The target is a DUF3305 domain-containing protein from Pseudomonadota.

Target sequence: MTEITPGIHLAPYRVAVIMERVKLDHRWATERWEAKGVVRDVLPEGSGERVIVSDERITQILFPGFVLKLHPDEAEGYLYNITSPQPKVFVMWQLQDAVARPERLTVSYHEGARWMDTSETVDGVALPPDLVPWIGEFAAAHYKPEPKKKKRYASSKDKGVASHRDGTS

Starting minibinder sequence: GEDDGRLRVREGVENDDGEVVEFAFEFDADESDIDAFLRLLKRYREVRERYAEQPAFVARVMAAFQRVLARFQRWRDRVRQ

Predicted complex (target, then binder):
């Protein structure tokens, strides 16, 4: 039986996460970790993490092997994210053996917000622009906007429906 | 003031046959961000599928899509301040 979703996912989007450690000179804080970016993963499958920058103050570690998976339930979260002024990849990471290791990624704004509400360590980094059509096509196929109350106003969709927020000045 | 209640963006992209394909769009301040994006995405998808056998052209269309989207996002950010 052939899968239902044709063509939109011709290739999986494999990505790598860049984590950065910056040494601090303060006696109360010796270092800080954060997610620095997400890039296309072009390494062979099974490749491990590797240091890509190392000097006295800054260490960057590349963590390959992440596959972005899209879920129909998050379609609105994807659309909200990619239409925002600064679309993000949300990176959840944990400190393990003194290294900040990314664990989960999402491109859903709603999922990222839920992660932040759970005391998880989450950073937002720039969404690679070439992912936008891929995410958008998936989200468009599964997005179900709330219909208008009256059926006779169905033609209002043809005139560019106003924002759902009416409180704008 | 009557700062722009709408944004007009026009991109012309030449295909392998020498034809200029227009990628032109008008955004209204009253339109939802999602609806505006879906219109832009639909046009991008239609051009990509029509010219699927011209990969260099399709790559240029992707670049145009990204430029239009970025301009829309900057304009939207300004209008909402």
């Amino acid at each position: 039986m052939t899968e239902i979703t044709p063509g939109i996912h011709l290739a999986p989007y494999r990505v790598a996460v860049i984590m950065e450690r910056v040494k601090l000179d303060h006696r109360w804080a010796t270092e800080r970790w954060e997610a620095k970016g997400v890039v296309r993963d072009v390494l062979p499958e099974g490749s491990g993490e590797r240091v890509i920058v190392s000097d006295e103050r800054i260490t960057q570690i590349l963590f390959p092997g992440f596959v972005l998976k899209l879920h129909p339930d998050e379609a609105e979260g994807y659309l909200y994210n990619i239409t925002s002024p600064q679309p993000k990849v949300f990176v959840m990471w944990q400190l393990q053996d003194a290294v900040a290791r990314p664990e989960r990624l999402t491109v859903s704004y709603h999922e990222g917000a839920r992660w932040m509400d759970t005391s998880e360590t989450v950073d937002g980094v720039a969404l690679p622009p070439d992912l936008v059509p891929w995410i958008g096509e998936f989200a468009a196929a599964h997005y179900k906007p709330e219909p208008k109350k009256k059926k006779r106003y169905a033609s209002s969709k043809d005139k560019g429906v106003a924002s759902h927020r009416d409180g704008t000045s | 003031g009557e700062d722009d209640g709408r944004l007009r963006v026009r991109e012309g992209v030449e295909n392998d046959d020498g034809e200029v394909v227009e990628f032109a769009f008008e955004f209204d301040a009253d339109e939802s961000d999602i609806d505006a994006f879906l219109r832009l995405l639909k046009r991008y998808r239609e051009v990509r599928e029509r010219y699927a056998e011209q990969p260099a052209f399709v790559a240029r269309v992707m670049a145009a899509f990204q430029r239009v989207l970025a301009r829309f996002q900057r304009w939207r950010d300004r209008v909402r301040q």

Nothing here comes from a binding measurement; structures and outcomes alike are predictions.

Against the target, the design carrying F65Y and Q73F is predicted to perform far worse than the starting binder, our initial baseline. Both positions lie in the binder's second helix. Phe65 rests against the target's Val132 and Pro133, whereas Tyr65 finds no lasting partner. Gln73 hydrogen-bonds to the target backbone at Ile82 and Ser84, which a phenylalanine side chain cannot do; Phe73 leans on Thr83 instead. The binder shifts, and either loss could be responsible.

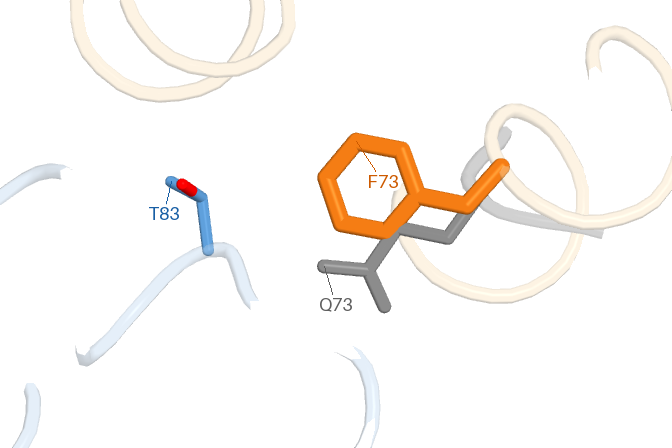
Q73F beside target Thr83, with the old binder laid onto the new pose, the old side chain gray, the new one orange and the target residue blue. Here and below, any dashes link polar atoms that lie close in one sampled model; the description keeps to bonds found in a majority of the models.

If the binder is mutated by S32M and R48F, it is expected to bind far less strongly. Ser32, in a loop, has no stable target contact, but Arg48, in the first helix, forms a salt bridge with the target's Glu137. The variant cannot be placed reliably, so blaming the lost charge is only an inference.

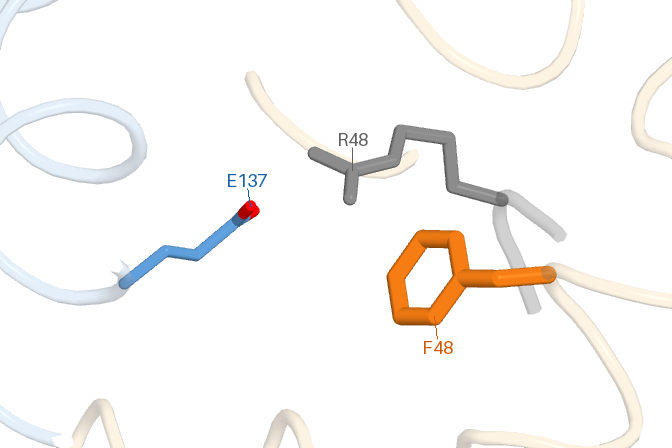
R48F and target Glu137, with the variant laid onto the earlier design's pose.

Introduced into the binder's first helix, L38I lowers the predicted affinity. Both leucine and isoleucine touch the target's Ala140, but the pose moves, adding contacts from binder Met62 to target Asp130 and from binder Gln73 to the Thr83 backbone. Isoleucine branches nearer the main chain and may fit this site less well.

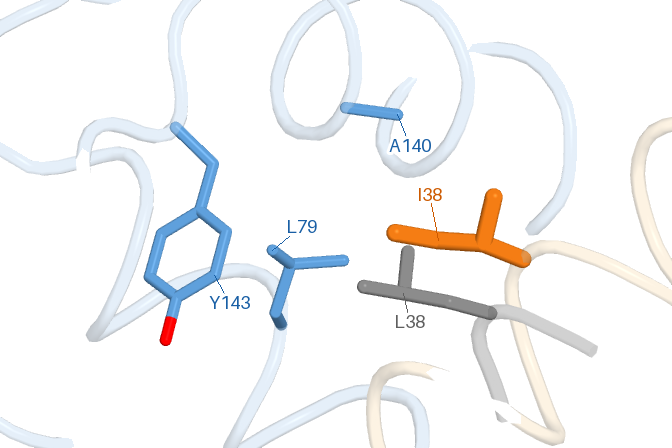
L38I with target Leu79, Ala140 and Tyr143.

With L38V at the same position, computed affinity is also decreased relative to the baseline. The shorter valine only grazes the target's Ala140, and the binder again moves. Together, these designs suggest that leucine's shape, or its greater preference for helices, suits position 38 better than a beta-branched side chain.

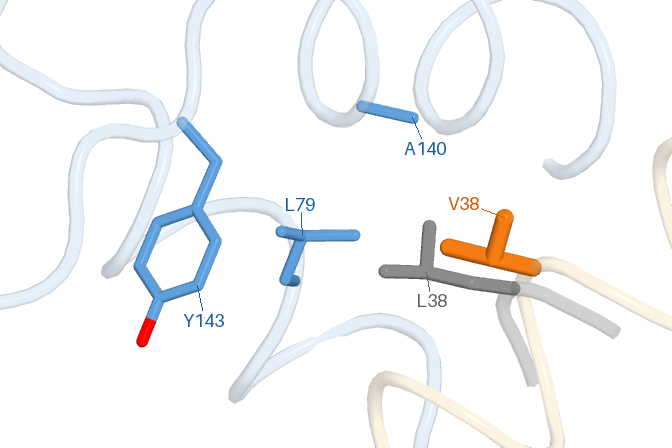
L38V with target Leu79, Ala140 and Tyr143.

Following E31D and F37Y, modelled affinity is roughly maintained, and neither mutation is kept. Binder loop position 31 makes no steady contact either way. In the first helix, Phe37 nestles among the target's Leu79, Ile82, Thr83, Val132 and Gly136; tyrosine keeps all but Val132. As the pose adjusts, binder Leu38 gains target Leu79 and Tyr143, and binder Leu69 gains Thr83. This may offset binder Leu41 leaving Pro133 and binder Phe65 leaving Val132 and Pro133.

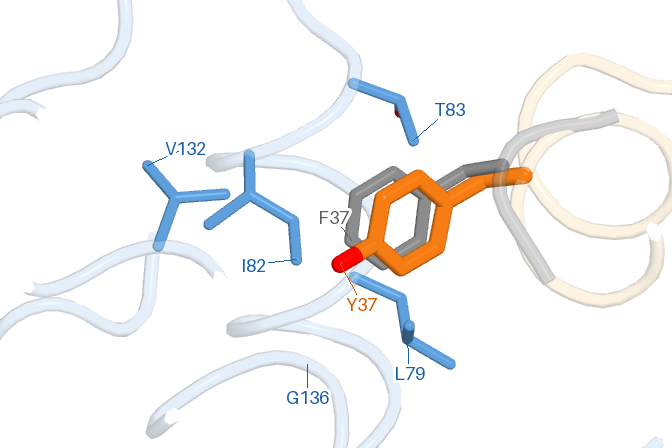
F37Y with target Leu79, Ile82, Thr83, Val132 and Gly136.

The design pairing E31D with Q73R is predicted to perform better than the baseline and takes its place. Binder Asp31 still has no regular partner. Arg73 preserves glutamine's hydrogen bonds to the target backbone at Ile82 and Ser84 and also reaches Pro87. A longer hydrogen-bond donor plausibly explains the gain, although Q73R is not tested alone.

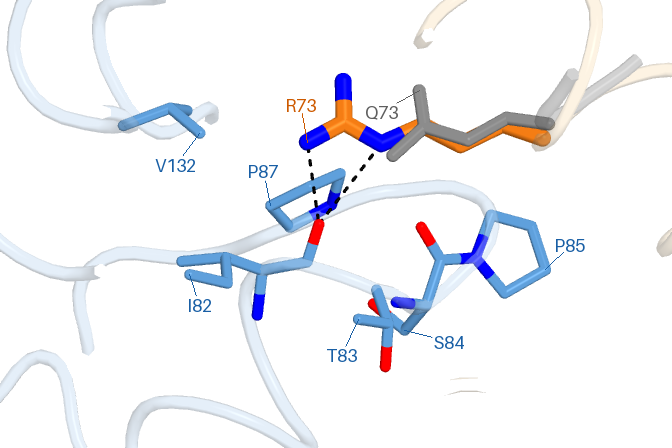
Q73R with target residues including Ile82, Ser84 and Pro87.

If this new baseline is mutated by R45K, it is expected to bind more strongly, and the mutation is carried forward. In the binder's first helix, arginine and lysine both lie against the target's Glu137, keeping a positive charge near the acid. The contacts do not explain lysine's advantage.

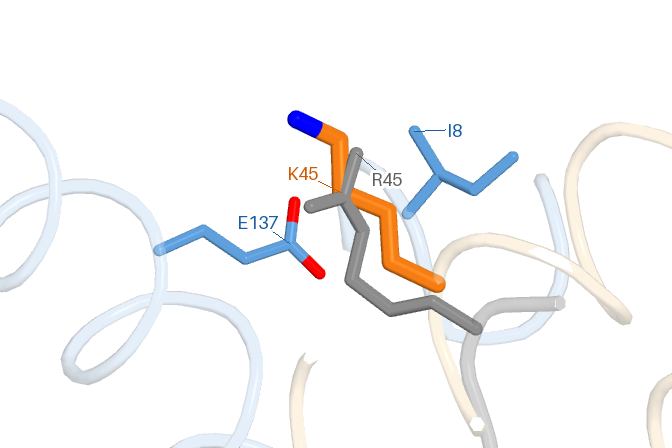
R45K with target Ile8 and Glu137.

Introduced together, D31E and R73L compromise the predicted affinity. Binder position 31 remains unengaged. Leu73 touches the target's Thr83 but gives up arginine's backbone hydrogen bonds and its contacts with Pro85 and Pro87. In the shifted pose, binder Arg76 bonds to the Thr83 backbone, apparently without compensating. As with Phe73, the likely problem is a side chain that cannot donate hydrogen bonds.

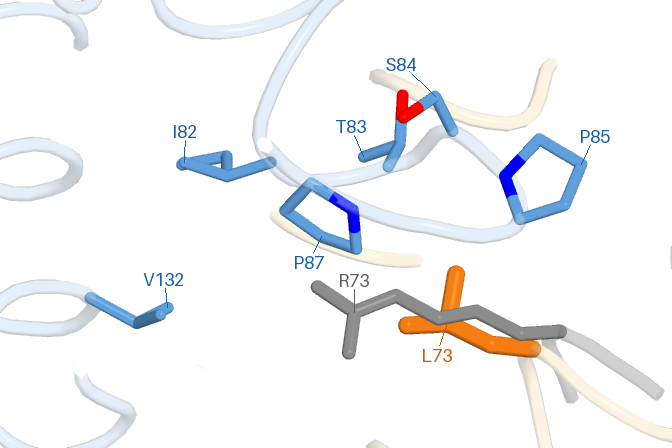
R73L with target residues including Ile82, Thr83, Ser84, Pro85 and Pro87.

With Q66W in the binder's second helix, computed affinity is greatly decreased relative to the baseline. Gln66 touches the target's Pro129 and hydrogen-bonds to its backbone; tryptophan lies against Ile82 and Pro87 instead. The binder moves, its Leu41 losing Pro133 and its Phe65 losing Val132 and Pro133. The rigid indole may be too bulky for the earlier arrangement.

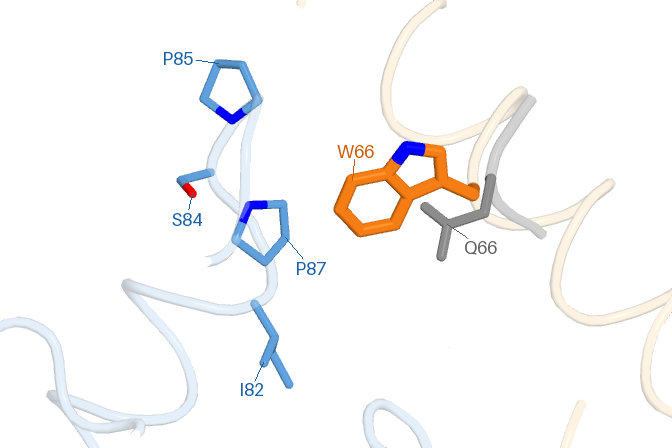
Q66W with target Ile82, Ser84, Pro85 and Pro87, the old binder laid onto the new pose.

Following S32Q and L41Q, modelled affinity falls sharply. Binder residue 32 stays out of steady contact. Leu41, in the first helix, covers the target's Pro133, Gly136 and Glu137; glutamine keeps the latter two and hydrogen-bonds to the Pro133 backbone. Binder Leu38 gains target Leu79, but binder Glu49 approaches the like-charged Glu137. Burying a polar amide, along with that repulsion, probably costs more than the new bond returns.

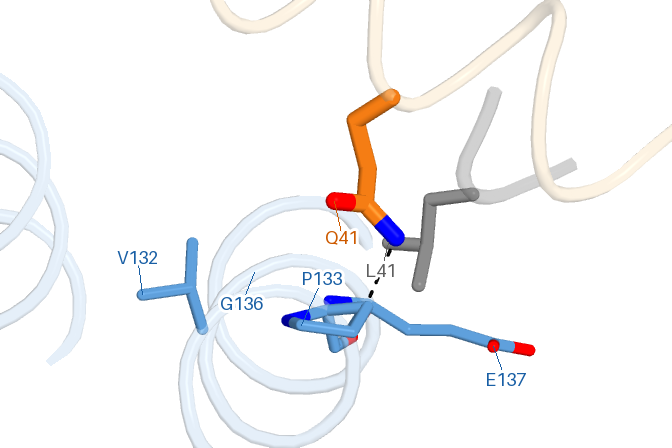
L41Q with target Val132, Pro133, Gly136 and Glu137.

Against the target, the R48H design is predicted to perform far worse than the baseline. Histidine, shorter and mostly uncharged, loses the salt bridge to target Glu137 and finds no replacement. The binder repositions, gaining contacts with target Tyr80 and Thr83 while losing some with Val132 and Pro133. This single mutation isolates the importance of Arg48, which the R48F design could only suggest.

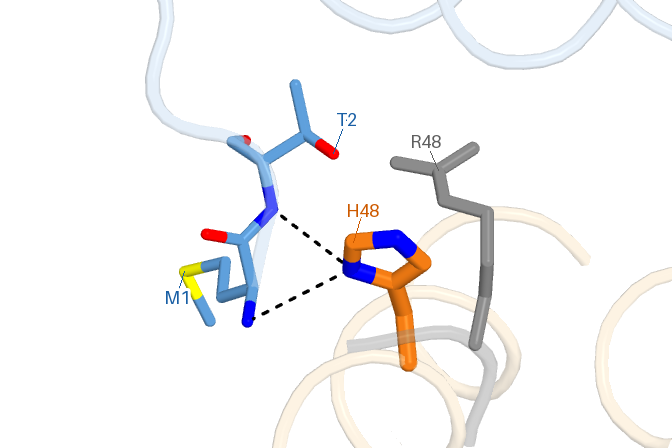
R48H with target Met1 and Thr2, the old binder laid onto the new pose.

If the binder is mutated by D35E, it is expected to bind about as strongly, and the baseline stands. Neither acid at this first-helix position holds a target contact in this comparison, so lengthening the side chain while keeping its charge seems to matter little.

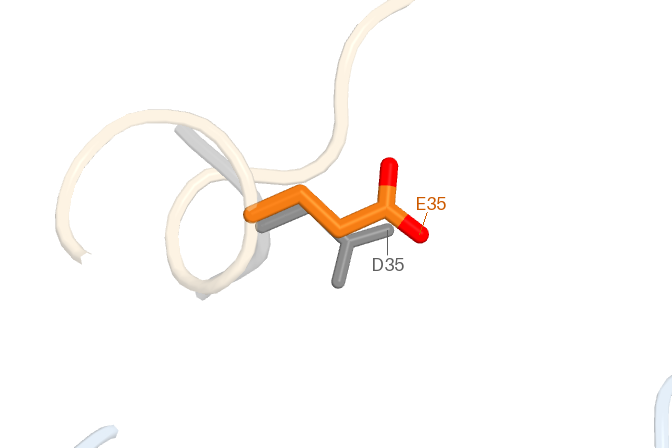
D35E, with no target residue near enough to draw.

Introduced into the binder, D33N and Q66M improve the predicted affinity, and both are kept. Residue 33, in the first helix, only brushes target Thr83 before and after. Met66 exchanges glutamine's hold on Pro129 for hydrophobic contact with the target's Val132. The pose shifts, bringing binder Leu69 onto Thr83 and letting binder Arg73 bond to that residue's backbone. Binder Leu41 and Phe65 lose the same contacts as with Q66W, so those losses alone cannot decide the outcome. Flexible methionine may fit where tryptophan does not, though D33N could contribute.

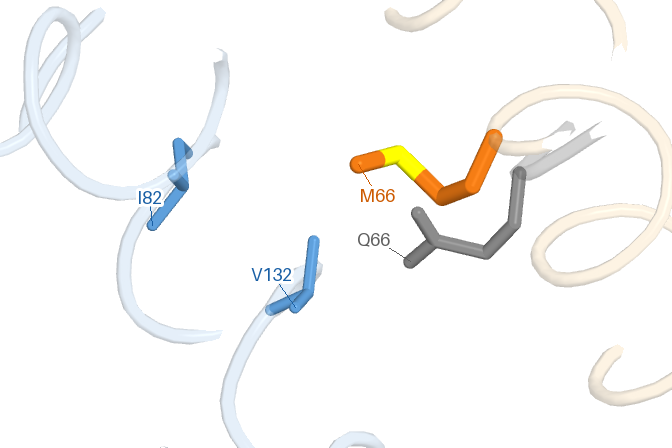
Q66M with target Ile82 and Val132, the old binder laid onto the new pose.

With F37M and R39N in the binder's first helix, computed affinity drops far below this baseline. Arg39 has no lasting target partner, whereas Phe37 spans the surface from the target's Leu79 across to Val132 and Gly136. No trustworthy pose emerges for the variant. Since tyrosine is tolerated here, losing the aromatic ring is the likelier cause, but the mutations are not separated.

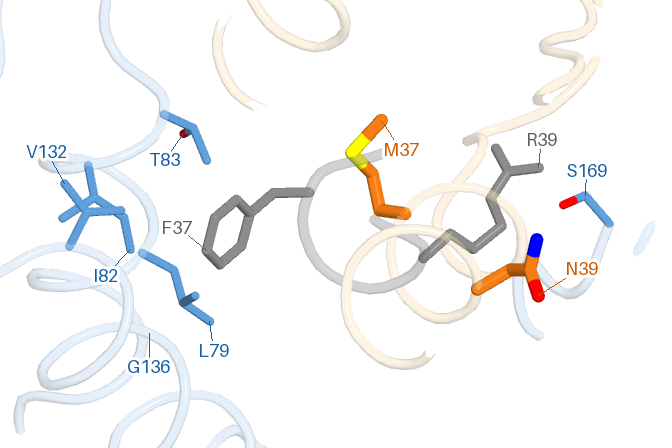
F37M and R39N with target residues including Leu79, Ile82, Thr83, Val132 and Gly136, the variant laid onto the earlier design's pose.

Following N15D, modelled affinity is about the same as the baseline's, and the mutation is not kept. The pose shifts, but neither asparagine nor aspartate engages the target from this site in the binder's first strand, which may be why the added charge is tolerated.

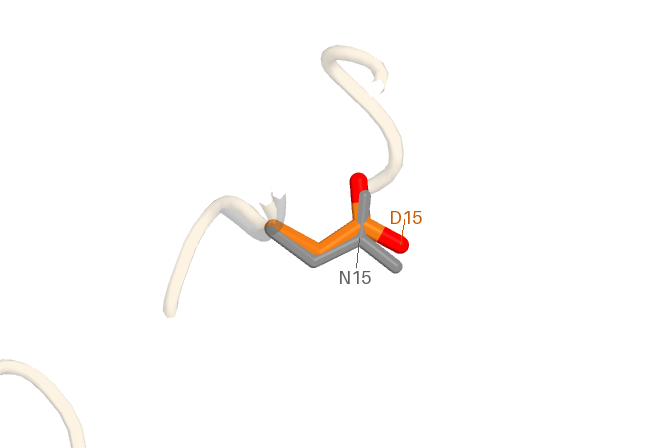
N15D, with the old binder laid onto the new pose and no target residue near enough to draw.

The best design overall carries E31D, D33N, R45K, Q66M and Q73R. It is predicted to bind far better than the start, with a confidently modelled interface.

Final sequence: GEDDGRLRVREGVENDDGEVVEFAFEFDADDSNIDAFLRLLKRYKEVRERYAEQPAFVARVMAAFMRVLARFRRWRDRVRQ

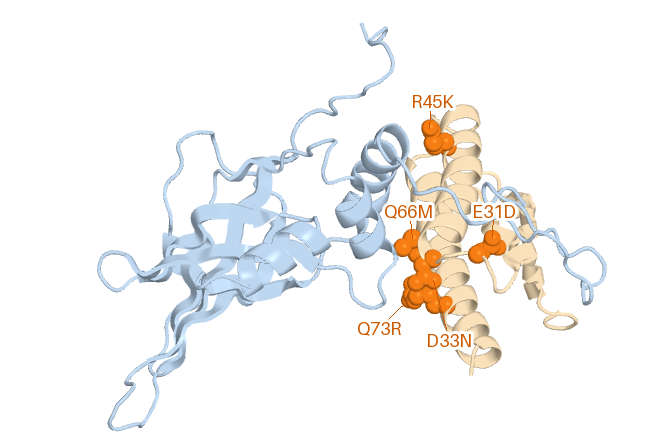
The whole final complex, with the target pale blue, the binder pale orange and side chains that differ from the start as orange spheres.

The predictions favor a binder that covers the target's helical surface with hydrophobic side chains and adds polar anchors. In the binder's first helix, that means an aromatic ring at 37 against target Leu79, Ile82 and Thr83, leucine at 38 against Leu79, Ala140 and Tyr143, and leucine at 41 over Gly136 and Glu137. Binder Ile34 and Tyr44 extend this face. Target Glu137 is best served by arginine at 48 and lysine at 45. Binder Asp35 also pairs with target Lys148 in the final model, although that bridge's value is untested.

In the second helix, the predictions favor methionine at 66 against target Val132 and a long hydrogen-bond donor at 73 for the target backbone around Thr83, though each arrives with a companion mutation. Binder Met62 and Leu69 add contacts with Pro133 and Thr83, respectively. The models disfavor beta-branching at 38, tryptophan at 66 and losing arginine at 48. Less directly, the paired mutations warn against removing the ring at 37, placing a polar residue at 41 or making 73 hydrophobic.